Client: My target is small ribosomal subunit protein bS20, part of the bacterial ribosome.

Its sequence is: MANHKSALKRIRSNETKRLRNRYQHKTTRNAIKKLRDADKKEAEGMLPSVISMVDKLAKKNIIHDNKAANLKSQLTKHVAAL

My starting antibody Fv is: VH: QVQLQESGPGLVKPSETLSLTCTVSGFSVSDYSLHWVRQAPGKGLEWLGVIKFDGRTYYNTPFTSRLTISVDTSKNQFSLKLSSVTAADTAVYYCARSKGTYFTHWGQGTLVTVSS VL: EIVLTQSPDFQSVTPKEKVTITCRASQSVSDYLHWYQQKPDQSPKLLIKHVDDLVSGIPSRFSGSGSGTDFTLTINSLEAEDAATYYCQQHDGKRWTFGQGTKLEIK

Structure prediction before any mutation:
């Protein structure tokens, strides 16, 4: 009885985490898209916030640390080249 | 309202300097990255170079020794000079404005023929 | 230096059919891949930015896809006015590069 109710609670909690992770990943991808489409001044203002969002995805294991590092490097170089 | 228009001689003799001007309206030349792109008859688009809003210039590798892009803010114009031209430089020349990493606005193009 | 290679160079197509044009980059360009249409005696016109972002005012029959090095422009139901040359373009921080172009003609 207690193990069955604990299993159901865990299933609901895991589903909530999956939905939150998808939302955070989508929000980060949208922010990156906006950054890549912006001119220099706007992109410079956005860059710290987007870097932080990428770092949070890596901390939550939504993306691999190597992917996060490559993405941050690419975005930083992109803004510098504008 | 944003417009770019190329002007200059349509015929240039070999070994001389090709000189074109782009007159812009609806924006200031000092606020945007501005490009020259050319297209030889029946051929594809070839990026020549850019002058950035802060005055930095970048030229496509084959043109680094022959190409100068400059801006005249008082006339709201930017220009191209291509030295030591040959028949291979015969093309339609476009001026263009970019945003981020893509081109948003183009002039109508002007044909320059290099011939004796 | 990044080279963009389009396929095919030329295609004769029937109205209402689906058309696919490819662009291959010699190195990864991330999503900095854009598509232009050029009709005879006209300036290029931006169709799609950042792989799949359709520009306002461009008909929805145009779409883009791909990632990294392999990209596709699709016209889902070709119209006669779509006869033109199509170019992909990238920017790698310093240089701006076009593919060699794909010319579409109506049968």
């Amino acid at each position: 009885m207690a193990n069955h109710k604990s299993a159901l609670k865990r299933i609901r909690s895991n589903e909530t985490k999956r939905l939150r992770n998808r939302y955070q990943h989508k929000t980060t991808r949208n922010a990156i898209k906006k950054l890549r489409d912006a001119d220099k001044k706007e992109a410079e203002g956005m860059l710290p916030s987007v870097i932080s969002m990428v770092d949070k995805l890596a901390k939550k294991n939504i993306i691999h640390d190597n992917k996060a590092a490559n993405l941050k490097s690419q975005l930083t170089k992109h803004v510098a080249a504008l | 309202q944003v417009q770019l228009q190329e002007s200059g001689p349509g015929l240039v003799k070999p070994s001389e300097t090709l000189s074109l001007t782009c007159t812009v309206s609806g924006f200031s030349v000092s606020d945007y990255s501005l490009h020259w792109v050319r297209q030889a008859p029946g051929k594809g688009l070839e990026w020549l170079g850019v002058i950035k809003f802060d005055g930095r210039t970048y030229y496509n590798t084959p043109f680094t020794s022959r190409l100068t892009i400059s801006v005249d803010t008082s006339k709201n114009q930017f220009s191209l000079k291509l030295s030591s031209v040959t028949a291979a430089d015969t093309a339609v020349y476009y001026c263009a404005r970019s945003k981020g990493t893509y081109f948003t606005h183009w002039g109508q193009g002007t044909l320059v023929t290099v011939s004796s | 230096e990044i080279v963009l290679t389009q396929s095919p160079d030329f295609q004769s197509v029937t109205p209402k059919e689906k058309v696919t044009i490819t662009c291959r980059a010699s190195q990864s360009v991330s999503d900095y891949l854009h598509w232009y249409q050029q009709k005879p005696d006209q300036s290029p016109k931006l169709l799609i930015k950042h792989v799949d972002d359709l520009v306002s005012g461009i008909p929805s029959r145009f779409s883009g896809s791909g990632s990294g090095t392999d990209f596709t422009l699709t016209i889902n139901s070709l119209e006669a006015e779509d006869a033109a040359t199509y170019y992909c373009q990238q920017h790698d921080g310093k240089r701006w590069t076009f593919g060699q172009g794909t010319k579409l003609e109506i049968k």

Where does it sit?

Consultant: The site spans two stretches of the target, the charged run from R36 to K40 and the C-terminal end from Q74 to L82. HC and LC mark the binder's heavy and light chains, each numbered sequentially. All structures and binding effects here are computed, and only experiments could confirm them.

Client: What does LC H50K, in CDR-L2, do in the first round?

Consultant: It comes out far behind the starting design in the prediction. LC H50 rests against target R36 and D37, and with lysine the complex cannot be modelled reliably. A flexible positive chain may be a poor substitute for a compact ring beside an arginine. The start remains the parent, meaning the best design so far.

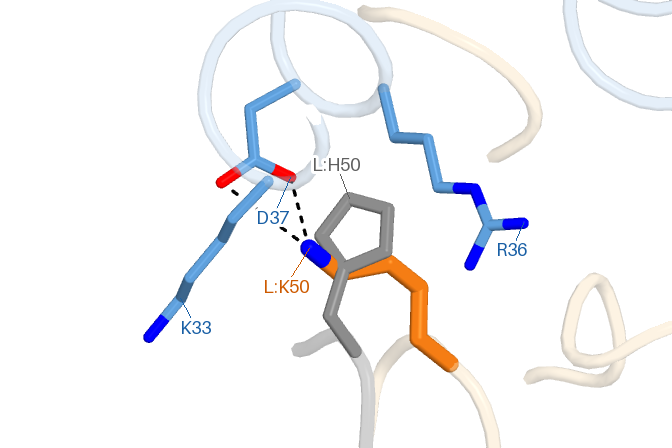
LC H50K near target K33, R36 and D37, with the old side chain gray, the new one orange and target residues blue. Here and below, any dashes link polar atoms that lie close in one sampled model; the description keeps to bonds found in a majority of the models.

Client: How about HC G100S, in CDR-H3?

Consultant: That comes out ahead and becomes the parent. Serine keeps glycine's backbone hydrogen bond to target D39, adds one to the backbone of target R36 and fits against D37. These gains from a small polar side chain seem to outweigh lost packing of HC K52 against target L82 and LC D31 against target R36.

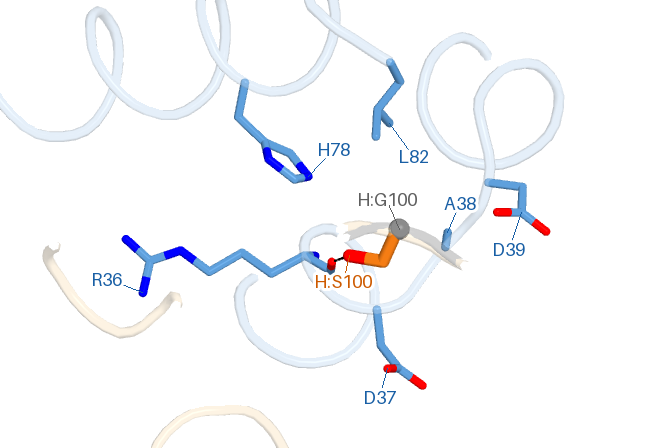
HC G100S with target R36, D37, A38 and D39.

Client: And HC F53S + LC Y32R, in CDR-H2 and CDR-L1?

Consultant: The prediction puts the pair behind the parent. HC F53 lies against target K40, while serine finds no lasting partner. LC Y32 packs and hydrogen-bonds with target R36 and H78, while arginine only grazes H78. LC H50 also loses a hydrogen bond to target D37, though HC K99 and LC D31 gain packing. Either missing ring could be responsible.

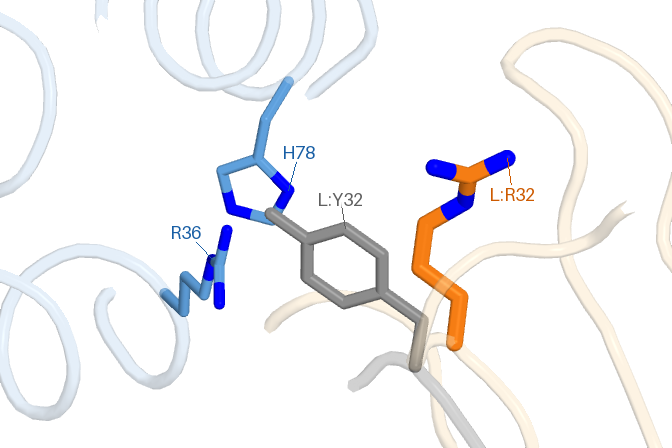
LC Y32R with target R36 and H78.

Client: What happens with LC K94H, in CDR-L3?

Consultant: It comes out level, so the parent stays. Neither lysine nor histidine holds a contact with the target here, which fits the lack of change.

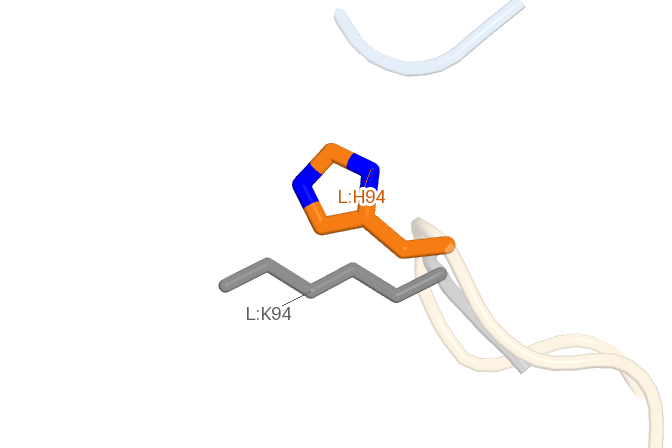
LC K94H, with no target residue near enough to draw.

Client: What about LC H50N?

Consultant: This one falls behind in the prediction. Asparagine keeps the hydrogen bond to target D37 but gives up the ring's packing against R36 and D37, and the salt bridge from LC D31 to target R36 disappears. LC S30 newly meets target Q74, apparently too little compensation. Hydrogen bonding seems to be only part of this histidine's job.

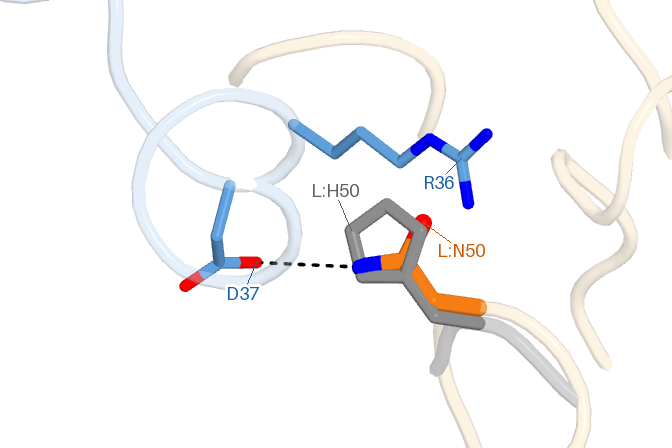
LC H50N beside target R36 and D37.

Client: How does HC S100H + LC Y32W fare?

Consultant: It lands far behind the parent. HC S100 fits against target R36 to D39, and LC Y32 against target R36 and H78, but the variant has no dependable arrangement to compare. Both side chains grow, so crowding is plausible, although this round cannot separate their effects.

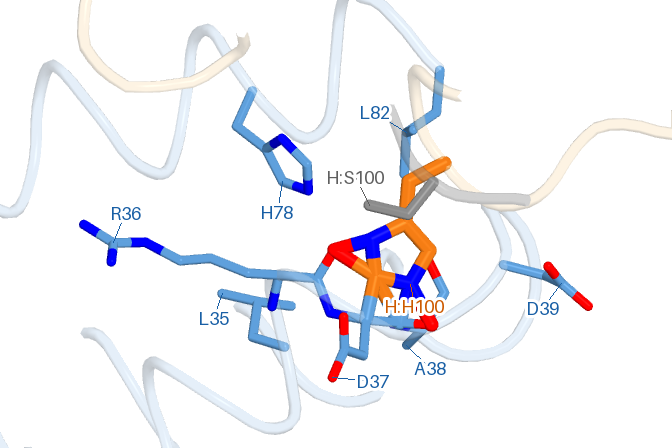
HC S100H with target L35 through D39, H78 and L82.

Client: And HC S33N, in CDR-H1?

Consultant: It comes out ahead in the prediction and is carried forward. Serine has no stable contact, and the longer asparagine just brushes target L82. So faint a touch does not really explain the gain.

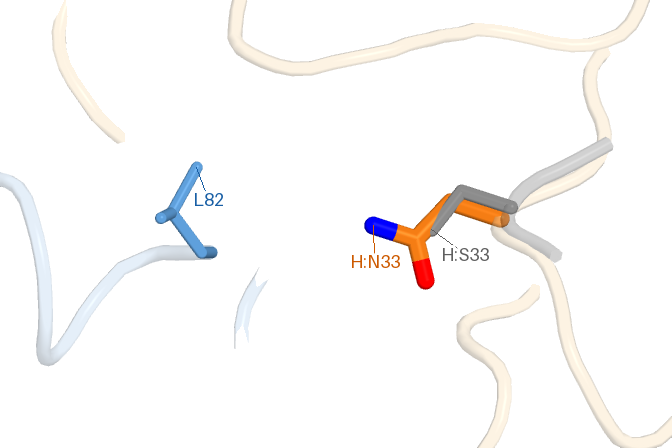
HC S33N near target L82.

Client: What does LC G93S do in CDR-L3?

Consultant: The prediction has it even with the parent, and it is not kept. Glycine and serine both merely skim target A81, so the hydroxyl adds no evident interaction.

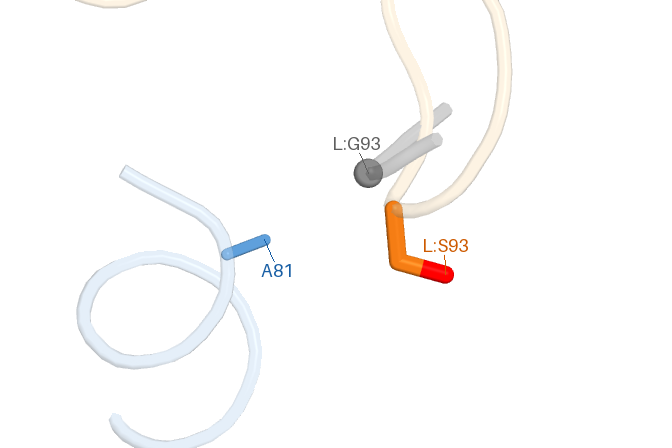
LC G93S near target A81.

Client: How about LC D53Y, in CDR-L2?

Consultant: It finishes level, leaving the parent in place. Exchanging an acid for an aromatic ring is a big chemical change, but neither engages the target consistently, which probably explains the tolerance.

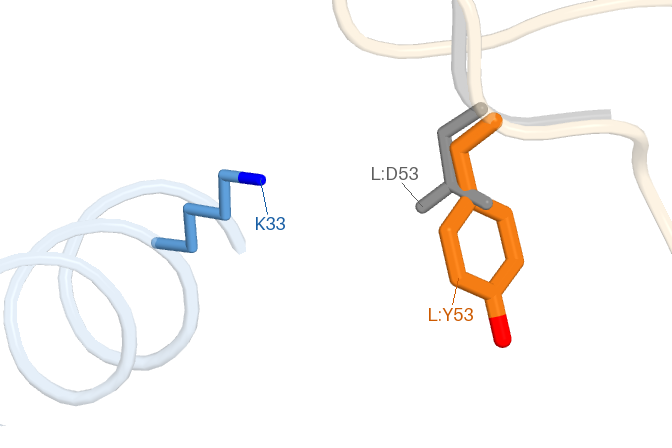
LC D53Y with target K33.

Client: And HC S100N?

Consultant: That comes out far behind in the prediction. Serine's hydrogen bonds to target R36 and D39 give way to a complex with no trustworthy placement. Asparagine is polar too, but larger, which suggests that space here is tight.

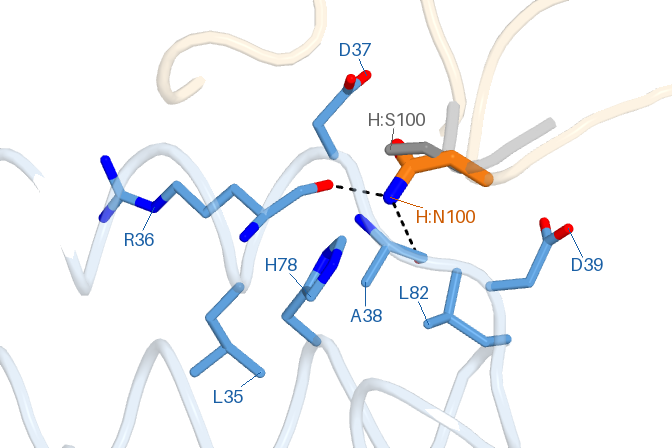
HC S100N among target L35 through D39, H78 and L82.

Client: What about its neighbour, with HC K99R?

Consultant: It ties with the parent, so lysine stays. Lysine forms a salt bridge with target D37 and leans on D39. Arginine still leans there, but hydrogen-bonds to the D37 backbone and pairs its charge with target D39 and E42. It appears to trade one acidic partner for others without net benefit.

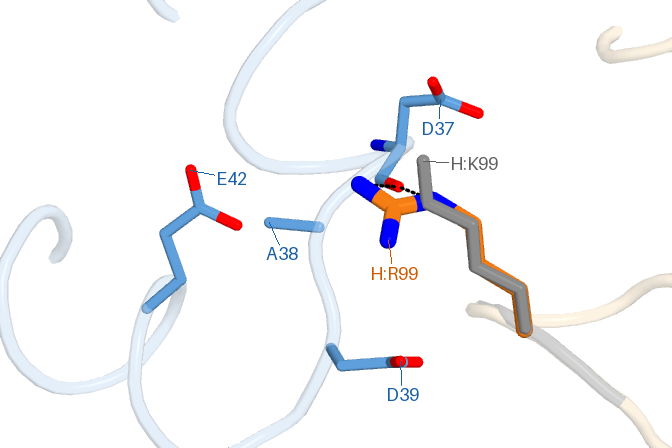
HC K99R with target D37, A38, D39 and E42.

Client: How does LC G93V compare?

Consultant: It is level in the prediction and is set aside. Like glycine, valine makes only glancing contact with target A81. There seems to be room for a branched side chain, but little reward.

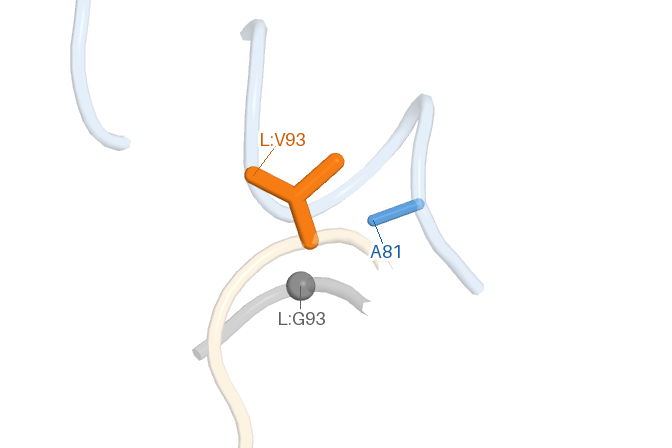
LC G93V near target A81.

Client: What about LC G93S + LC K94H together?

Consultant: The combination comes out ahead and becomes the parent. LC S93 still only skims target A81. However, where lysine had no lasting contact, LC H94 now settles against A81 and hydrogen-bonds to its backbone, and LC H91 gains packing there too. Each mutation was level alone, LC K94H on an earlier parent, so they may cooperate. Serine is less flexible than glycine and could hold the loop in a shape that presents the histidine.

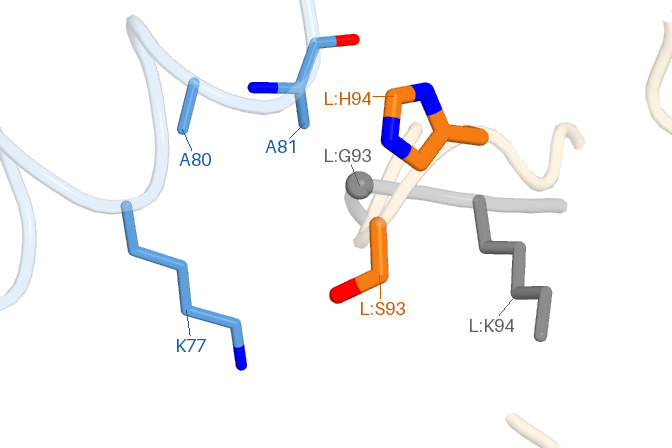
LC G93S + LC K94H with target K77, A80 and A81.

Client: And LC Y32S + LC D53E?

Consultant: The pair comes out about even and is not adopted. Tyrosine's hydrogen bonds and packing with target R36, Q74 and H78 shrink to a light touch on H78, while glutamate just reaches target K33, which aspartate did not engage. The contacts do not explain why so much loss costs so little.

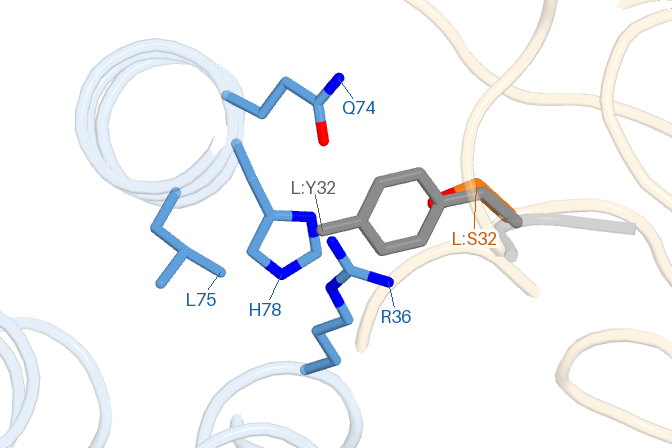
LC Y32S with target R36, Q74, L75 and H78.

Client: What comes of HC S100F + LC H94F?

Consultant: The prediction leaves it far behind, with no credible model of the complex. Phenylalanine cannot make the side-chain hydrogen bonds that HC S100 and LC H94 offer the backbones of target R36 and A81. Crowding at HC 100 would fit the other large replacements there, but LC H94F may contribute.

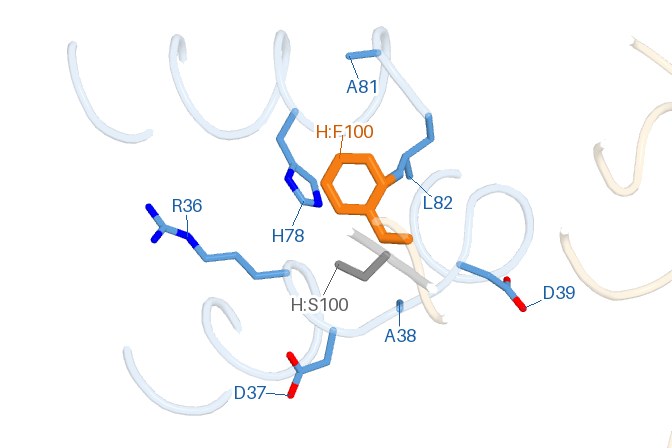
HC S100F with target R36 through D39, H78, A81 and L82.

Client: How about LC H91Y, in CDR-L3?

Consultant: It comes out far behind the parent. Histidine sits snugly against target A81, whereas tyrosine hardly meets it, and LC Y32 loses its hydrogen bond to target R36. The longer side chain may fit poorly and disturb its neighbours.

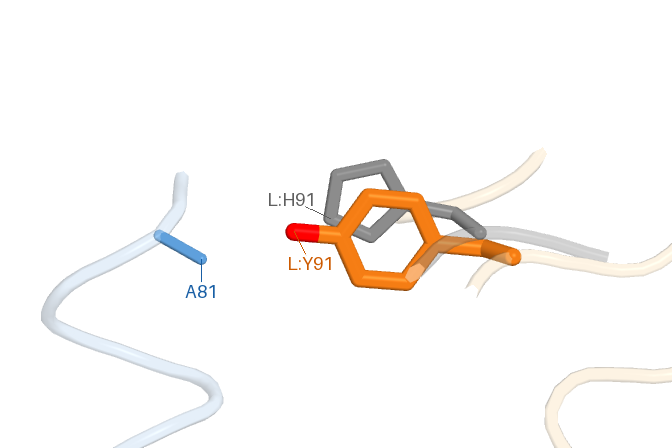
LC H91Y beside target A81.

Client: Which design is best overall?

Consultant: The one carrying HC S33N + HC G100S + LC G93S + LC K94H. It comes out far ahead of the start in the prediction, with a confidently modelled interface.

Its sequence is: VH: QVQLQESGPGLVKPSETLSLTCTVSGFSVSDYNLHWVRQAPGKGLEWLGVIKFDGRTYYNTPFTSRLTISVDTSKNQFSLKLSSVTAADTAVYYCARSKSTYFTHWGQGTLVTVSS VL: EIVLTQSPDFQSVTPKEKVTITCRASQSVSDYLHWYQQKPDQSPKLLIKHVDDLVSGIPSRFSGSGSGTDFTLTINSLEAEDAATYYCQQHDSHRWTFGQGTKLEIK

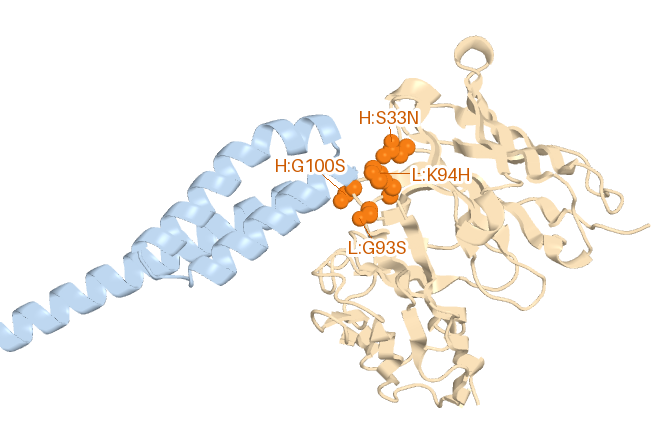
The whole final complex, with the target pale blue, the binder pale orange and side chains that differ from the start as orange spheres.

Client: So what does this target want from a binder?

Consultant: The predictions favor complementary charges and compact polar side chains around target R36 and D37. LC D31 pairs with R36, while HC K99 and LC K49 pair with D37 and HC Y102 hydrogen-bonds to it. Arginine serves about equally at HC 99. Of the residues tried, histidine does best at LC 50 and serine at HC 100, where it reaches the target backbone.

At the target's C-terminal end, they favor histidines at LC 91 and LC 94 against target A81, the latter together with LC S93, while HC K52 hydrogen-bonds to the backbone there. HC N33 helps for unclear reasons. HC F53 and LC Y32 supply aromatic contacts, though neither is shown to be essential alone.

The changes to avoid are residues larger than serine at HC 100, lysine or asparagine at LC 50, tyrosine at LC 91, and HC F53S + LC Y32R together.